# Fitting a nanobody to the helices of a YlbF family regulator

A glycine, the one amino acid without a side chain, sits among valines, glutamines and tyrosines on a helical face of our target, a YlbF family regulator from a Syntrophomonadaceae bacterium. What should a nanobody offer such a surface?

Target sequence: MSVFQKAKELALEIKQSQEYQEVRRTGQDVQNNEEARQIVEDIQNAQAQIEFFQNSGMPPSEEQIEEFNNIRLKMQGNSLIQAYLKAQDDYSQLMQQINQSISDEVNN

Starting nanobody: EVQLVESGGGLVQAGGSLRLSCAASGSISSAYYVGWYRQAPGKQRVVVASIFINGLKLYSNSVKGRFTISRDNAKNTVYLQMNSLKPEDTAVYYCWLRTLSGEEYWGQGTQVTVSS

This is the structural model for those sequences.
């Protein structure tokens, strides 16, 4: 059995985890809620605008920073987005633990 | 470094379809976020569709139901299928990728023009 087949088997087990299922469920909740979806879209646009100016050597304006912070406050107050961010963090921690376990065994 | 190259733009009649491709010079399987943005003349660049880690897809309200984002990790390519195109969809379309380490890459853009 190849190392690639084992990696596929691991991926199937990861998809069965509560962490993976929760990030998908909470993401669907955000996608199906107009207010939550709009807040995510707004932060995506605000982030892209700030990074566009920074990459061209211009600092973001006070207005751009204020807009970004106002949207961030809306994110903090939205329970669907907060549940998604928590689930995403839990999933990232699971993946980090899996990667660490692999690294420990390979380097042991 | 990852380089992104968009293709598939062009001139199309309203109601028509186009499929945009974004080819990456490196693996996109580690991408935290991959998205399509567009910029109409004189306006700021805005998100159209995105794929987050674990396959969550989000669409802006203006394109929901008409556009579909997808990815093919084996080809290191992200697609945007655009159906029922409207003149207001006219823009330069950019692909954007953010890695897990926080690095961000933009493509050079591909022009989409929808005639009424």

Every structure here is predicted, and every binding outcome is computed from those structures rather than measured. Numbering runs sequentially along each chain, without an antibody scheme. Each variant edits the baseline, the best binder so far, and only an improvement is carried forward.

## Y32D/I53F

The binder's Y32, in CDR1, hydrogen-bonds to target Q88, which I53 in CDR2 just grazes. Any binding penalty from Y32D/I53F?

Prediction: Yes, a penalty. The variant has no reliable pose. Losing the tyrosine's contact may matter, but either edit could be responsible.

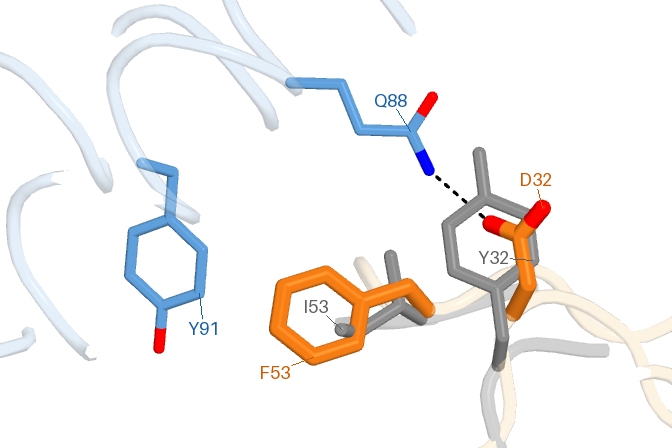
Y32D/I53F near target Q88 and Y91, with old side chains gray, new ones orange and target residues blue. In every panel, a dashed line is a polar contact in that particular model; only those that persist from model to model count as bonds in the text.

## F52Y/T99S

In CDR2, F52 brushes target V40, Q44 and Y84, while T99 in CDR3 has no lasting contact. Is F52Y/T99S tolerated without loss of affinity?

Prediction: No, affinity is lost. The binder cannot be placed with confidence, so contacts offer no explanation.

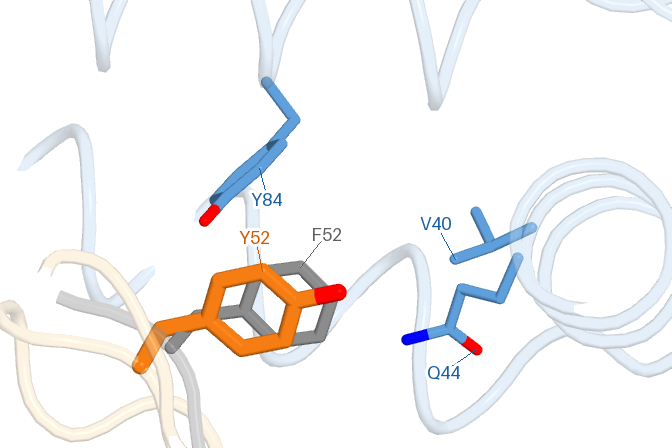
F52Y laid onto the baseline's pose, beside target V40, Q44 and Y84.

## I53D

The binder's I53 only skims target Q88. So, I53D: good idea or bad idea for binding?

Prediction: Bad idea; computed binding drops sharply. No dependable pose emerges. Perhaps a carboxylate here gives up water without finding a partner.

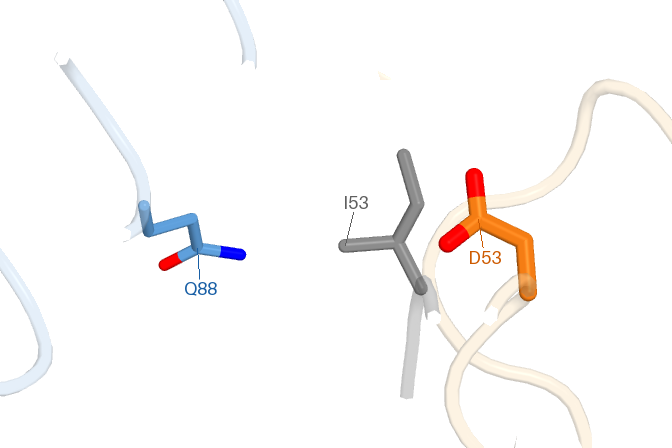
I53D laid onto the baseline's pose, beside target Q88.

## F52I/E104N

F52 lightly touches target V40, Q44 and Y84, and E104 in CDR3 lies against the target's likewise negative E51. Any penalty from F52I/E104N?

Prediction: None, and no bonus either. I52 rests on target Y84 and N104 hydrogen-bonds to target E51. Relief from repulsion may be offset by losses elsewhere, including binder Y33's bond to target Q44.

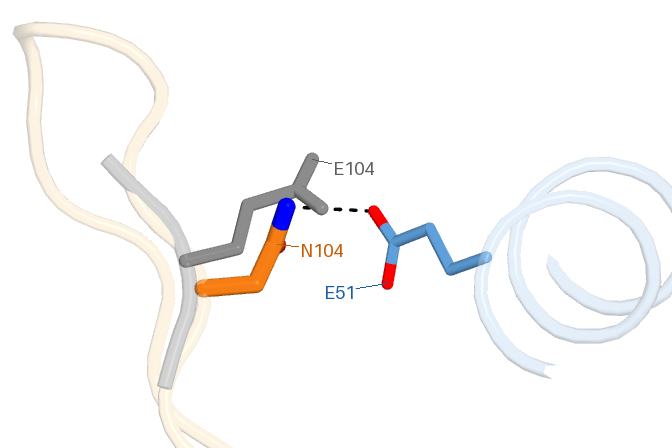
E104N beside target E51.

## I53L/E104R

I53 grazes target Q88, and E104 still faces target E51. Is I53L/E104R tolerated?

Prediction: Yes, and modelled affinity even improves. L53 leans on target Y91, while R104 forms a salt bridge with target E51. Turning repulsion into attraction plausibly helps, though the leucine may contribute too. Both edits enter the baseline.

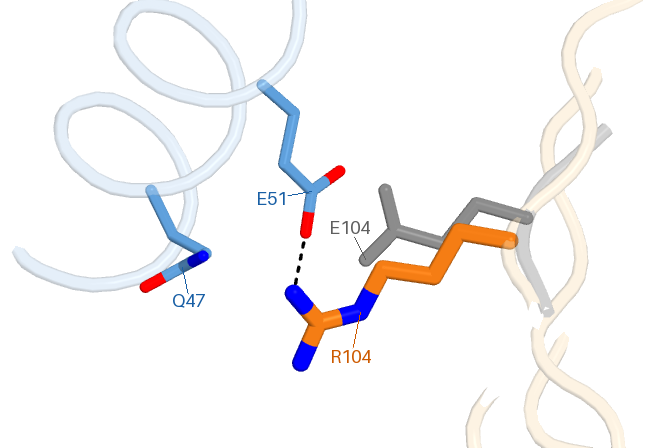
E104R beside target Q47 and E51.

## F52L

F52 now sits against target V40 and Q44. Is F52L a good idea or a bad one?

Prediction: A bad one; binding drops. L52 makes only glancing contact with target Q44 and Y84. Leucine is still hydrophobic, so the ring's size and shape probably matter.

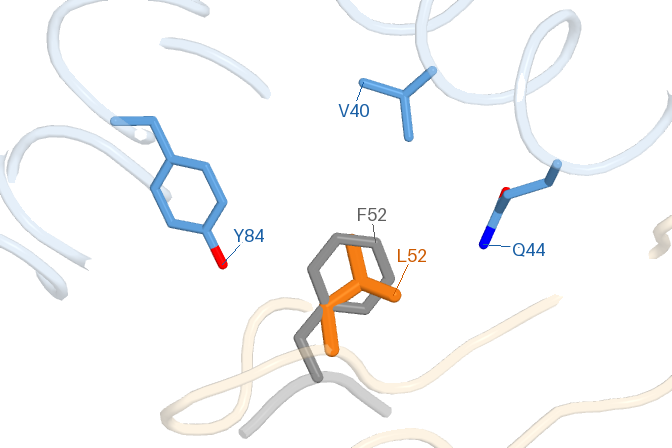
F52L beside target V40, Q44 and Y84.

## Y33F/R104F

Y33 in CDR1 hydrogen-bonds to target Q44, and R104 pairs with target E51. Does Y33F/R104F carry a penalty?

Prediction: No, nor a bonus. Each phenylalanine packs against its predecessor's partner. Binder R98 takes over the salt bridge to target E51, which may cushion the change.

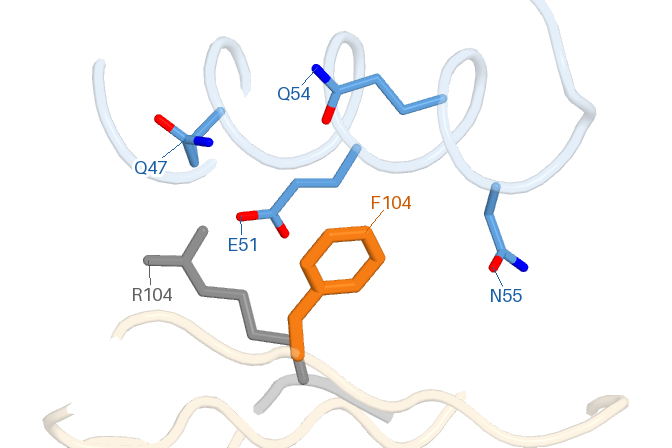
R104F near target Q47, E51, Q54 and N55.

## L56N

L56 in CDR2 covers target G27, Q31 and Y84. Can the binder take L56N without losing affinity?

Prediction: No, expected affinity falls, and the pose becomes uncertain. A glycine leaves a shallow hollow on a helix, which likely suits a nonpolar side chain better than an amide.

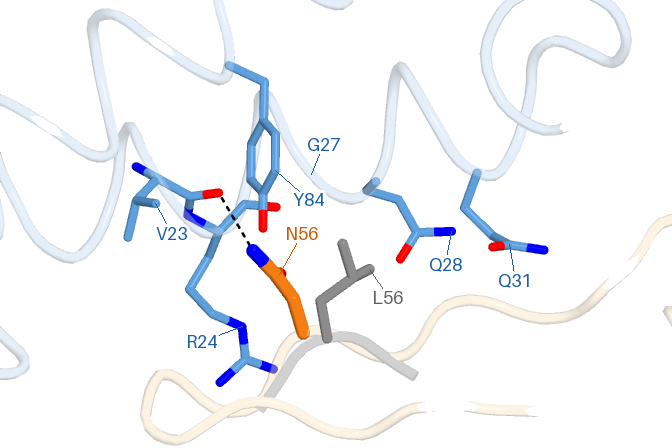
L56N among target V23, R24, G27, Q28, Q31 and Y84.

## F52Y/L58I

F52 touches target V40 and Q44; L58, also in CDR2, touches target Q31 and V40. F52Y/L58I: good or bad for binding?

Prediction: Bad; binding weakens. Y52 hydrogen-bonds to target Q44, but I58 scarcely reaches target Q31, R37 and V40. The new bond may not repay the looser packing.

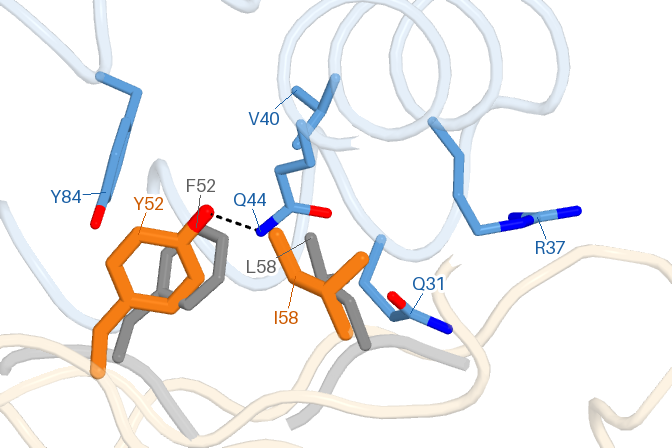
F52Y/L58I near target Q31, R37, V40, Q44 and Y84.

## G55N/L58I

G55 in CDR2 has no steady partner, while L58 meets target Q31 and V40. Any penalty from G55N/L58I?

Prediction: None; it's a bonus. Binder N55 finds no steady partner either, and I58 keeps only target Q31, so contacts leave the gain unexplained. The result does cast suspicion on F52Y in the previous variant. G55N/L58I joins the baseline.

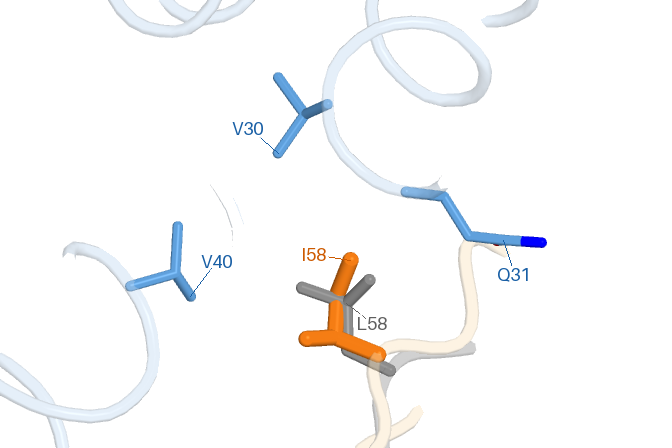
L58I beside target V30, Q31 and V40.

## L56Q/R104Q

L56 lies over target G27, Q31 and Y84, and R104 makes its salt bridge to target E51. Is L56Q/R104Q tolerated?

Prediction: No, much of the modelled affinity is lost. There is no trustworthy pose. An amide at 56 again seems unsuitable, and removing the charge at 104 may add to the cost.

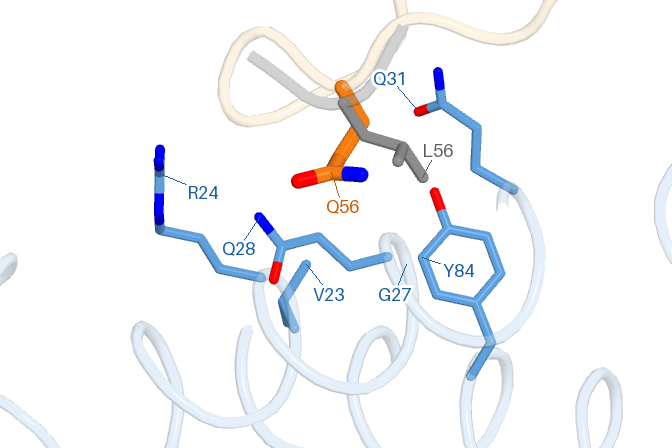
L56Q among target V23, R24, G27, Q28, Q31 and Y84.

## N54V

N54 in CDR2 touches target Y20 and Y91, with a backbone hydrogen bond to target R24. How about N54V, good idea or bad?

Prediction: Good idea; affinity rises. V54 nestles against target Y20, V23 and R24, whose ring and aliphatic carbons probably favor a compact nonpolar neighbor. The baseline takes this edit.

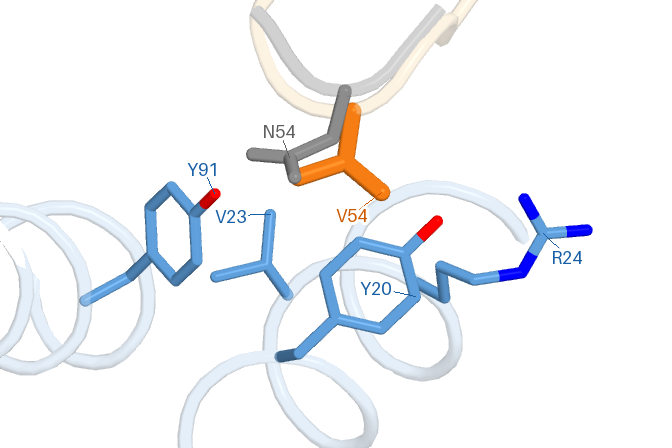
N54V beside target Y20, V23, R24 and Y91.

## V54M/R104L

V54 contacts target Y20, V23 and R24; R104 touches target Q47 and pairs with target E51. Any cost to V54M/R104L?

Prediction: Yes, a binding penalty. M54 additionally reaches target Y91, but binder L53 loses that contact, perhaps through crowding. L104 touches target E51 while binder R98 supplies the salt bridge. Neither edit can be blamed alone.

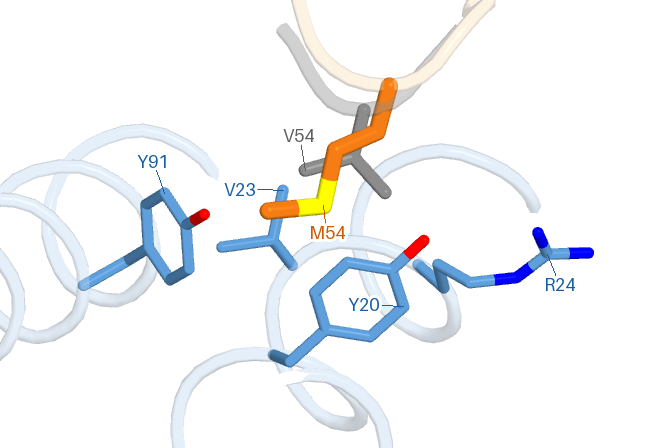
V54M beside target Y20, V23, R24 and Y91.

## L56V

L56 still spans target G27, Q31 and Y84. Does affinity survive L56V?

Prediction: Yes, and it even improves greatly. V56 fits against target G27, V30 and Y84. Meanwhile binder Y32 gains packing with target L85, and binder Y33 with target V40 and Q44. The shorter nonpolar side chain may let the whole face settle closer. This becomes the baseline.

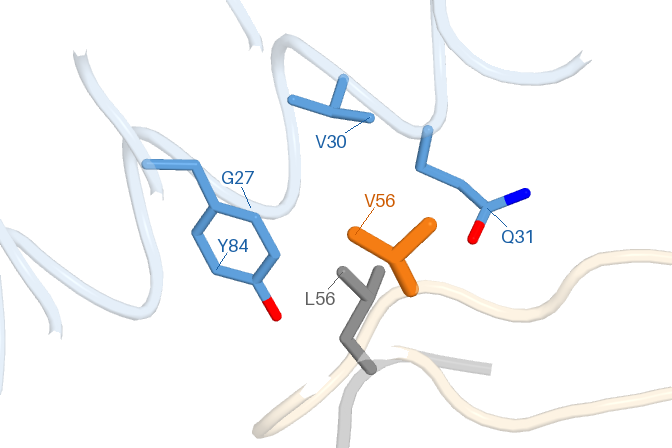
L56V beside target G27, V30, Q31 and Y84.

## L100Y

L100 in CDR3 hardly reaches target Q88 and S92. L100Y: good idea or bad?

Prediction: Neither, really. Binding holds steady. Y100 lies against target Q88 and hydrogen-bonds to it, but that bond may merely replace one with water.

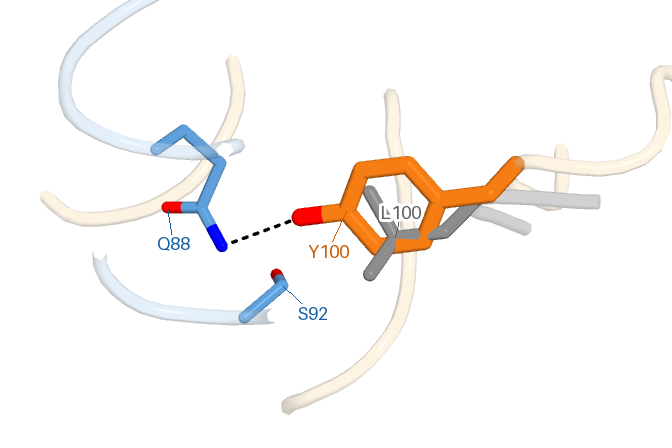
L100Y beside target Q88 and S92.

## Y33Q

Y33 now presses against target V40 and Q44. Any penalty from Y33Q?

Prediction: Yes, computed binding suffers. Q33 only brushes target Q44, and the binder's framework Y37 loses its hydrogen bond to that residue's backbone. A flexible amide apparently cannot replace the ring's broad surface.

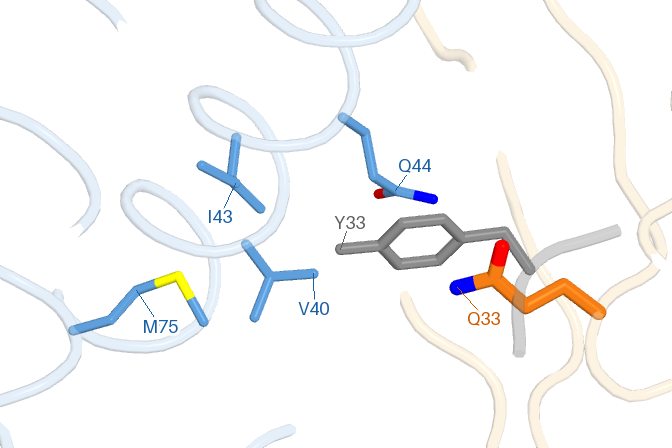
Y33Q near target V40, I43, Q44 and M75.

## Y33F/V54N

Y33 covers target V40 and Q44. V54 touches target V23 and R24 and makes a backbone hydrogen bond to target Y84. Is Y33F/V54N tolerated?

Prediction: No, expected affinity falls steeply. The pose shifts, F33 has no stable contact, and N54 meets target Y20, V23, R24 and Y91. Y33F was tolerated in an earlier pair, which points toward V54N, although the baseline has since changed.

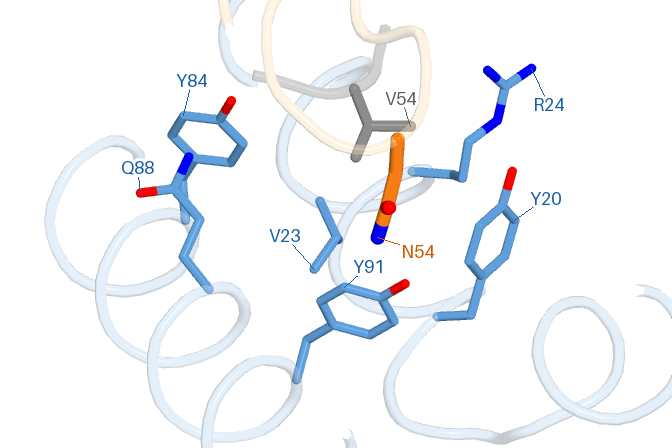
V54N among target Y20, V23, R24, Y84, Q88 and Y91.

## L53I/V54N

L53 rests on target Y84 and Q88, while V54 engages target V23, R24 and Y84. Is L53I/V54N good or bad for binding?

Prediction: Bad; binding drops a long way. In a shifted pose, I53 has no steady partner, N54 hydrogen-bonds to target R24 and Y91, and CDR1 loses packing. V54N is again the suspect, though it is not isolated on this baseline.

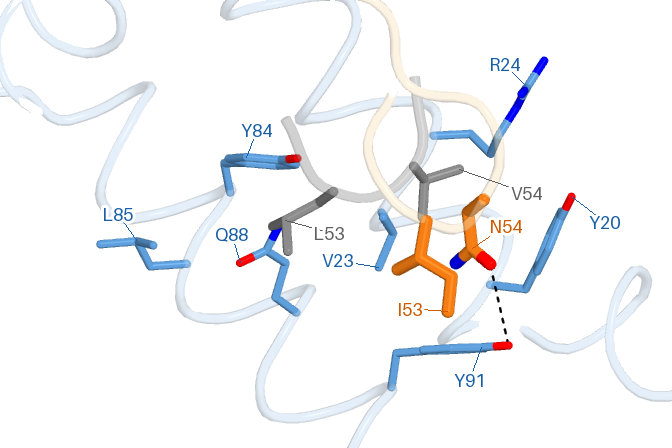
L53I/V54N among target Y20, V23, R24, Y84, L85, Q88 and Y91.

## F52L/I58V

F52 sits among target V40, I81, Y84 and L85, and I58 lies along target R37, V40 and E41. Any penalty from F52L/I58V?

Prediction: Yes, a large one. The pose moves, with L52 just grazing target Q44 and Y84, and V58 skimming target Q31. Shrinking both side chains probably leaves the hydrophobic patch underfilled.

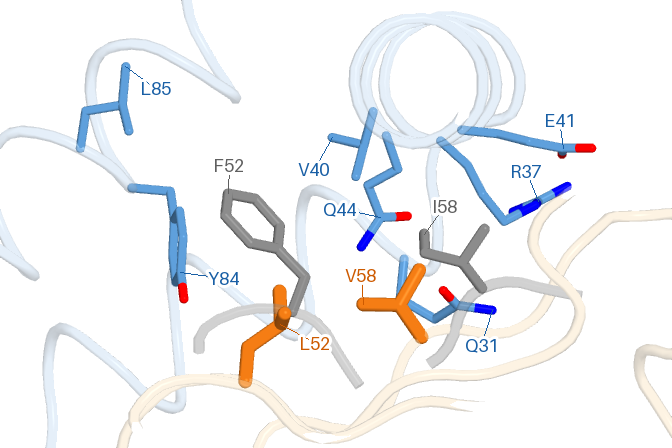
F52L/I58V near target Q31, R37, V40, E41, Q44, Y84 and L85.

## What does this target want?

The best design carries I53L/N54V/G55N/L56V/L58I/E104R. Its interface is confidently modelled, and it is predicted to bind far better than the start.

Final sequence: EVQLVESGGGLVQAGGSLRLSCAASGSISSAYYVGWYRQAPGKQRVVVASIFLVNVKIYSNSVKGRFTISRDNAKNTVYLQMNSLKPEDTAVYYCWLRTLSGERYWGQGTQVTVSS

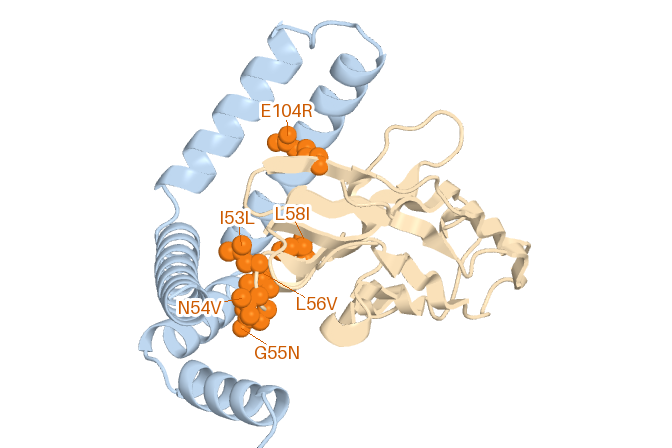
The whole final complex, with the target pale blue, the binder pale orange and side chains that differ from the start as orange spheres.

The predictions favor a largely nonpolar CDR2 fitted around target Y84. That means phenylalanine at binder position 52 for the patch around target V40 and L85, leucine at 53, and compact valines at 54 and 56, the latter over target G27. The valines have the clearest support, since each improves predicted binding as a single edit. Binder N55, which ends up hydrogen-bonded to target R24 and Y84, and binder I58 are supported only as a pair.

Outside that loop, the predictions favor a ring at binder position 33, with tyrosine the safest choice. Arginine at 104 is a reasonable neighbor for target E51, though it is never tested alone and the final model shows packing without the salt bridge.

The models discourage aspartate at 53, amides at 33, 54 and 56, leucine at 52, and probably tyrosine there too. On this surface, they tend to reward close nonpolar fit more than an added hydrogen bond.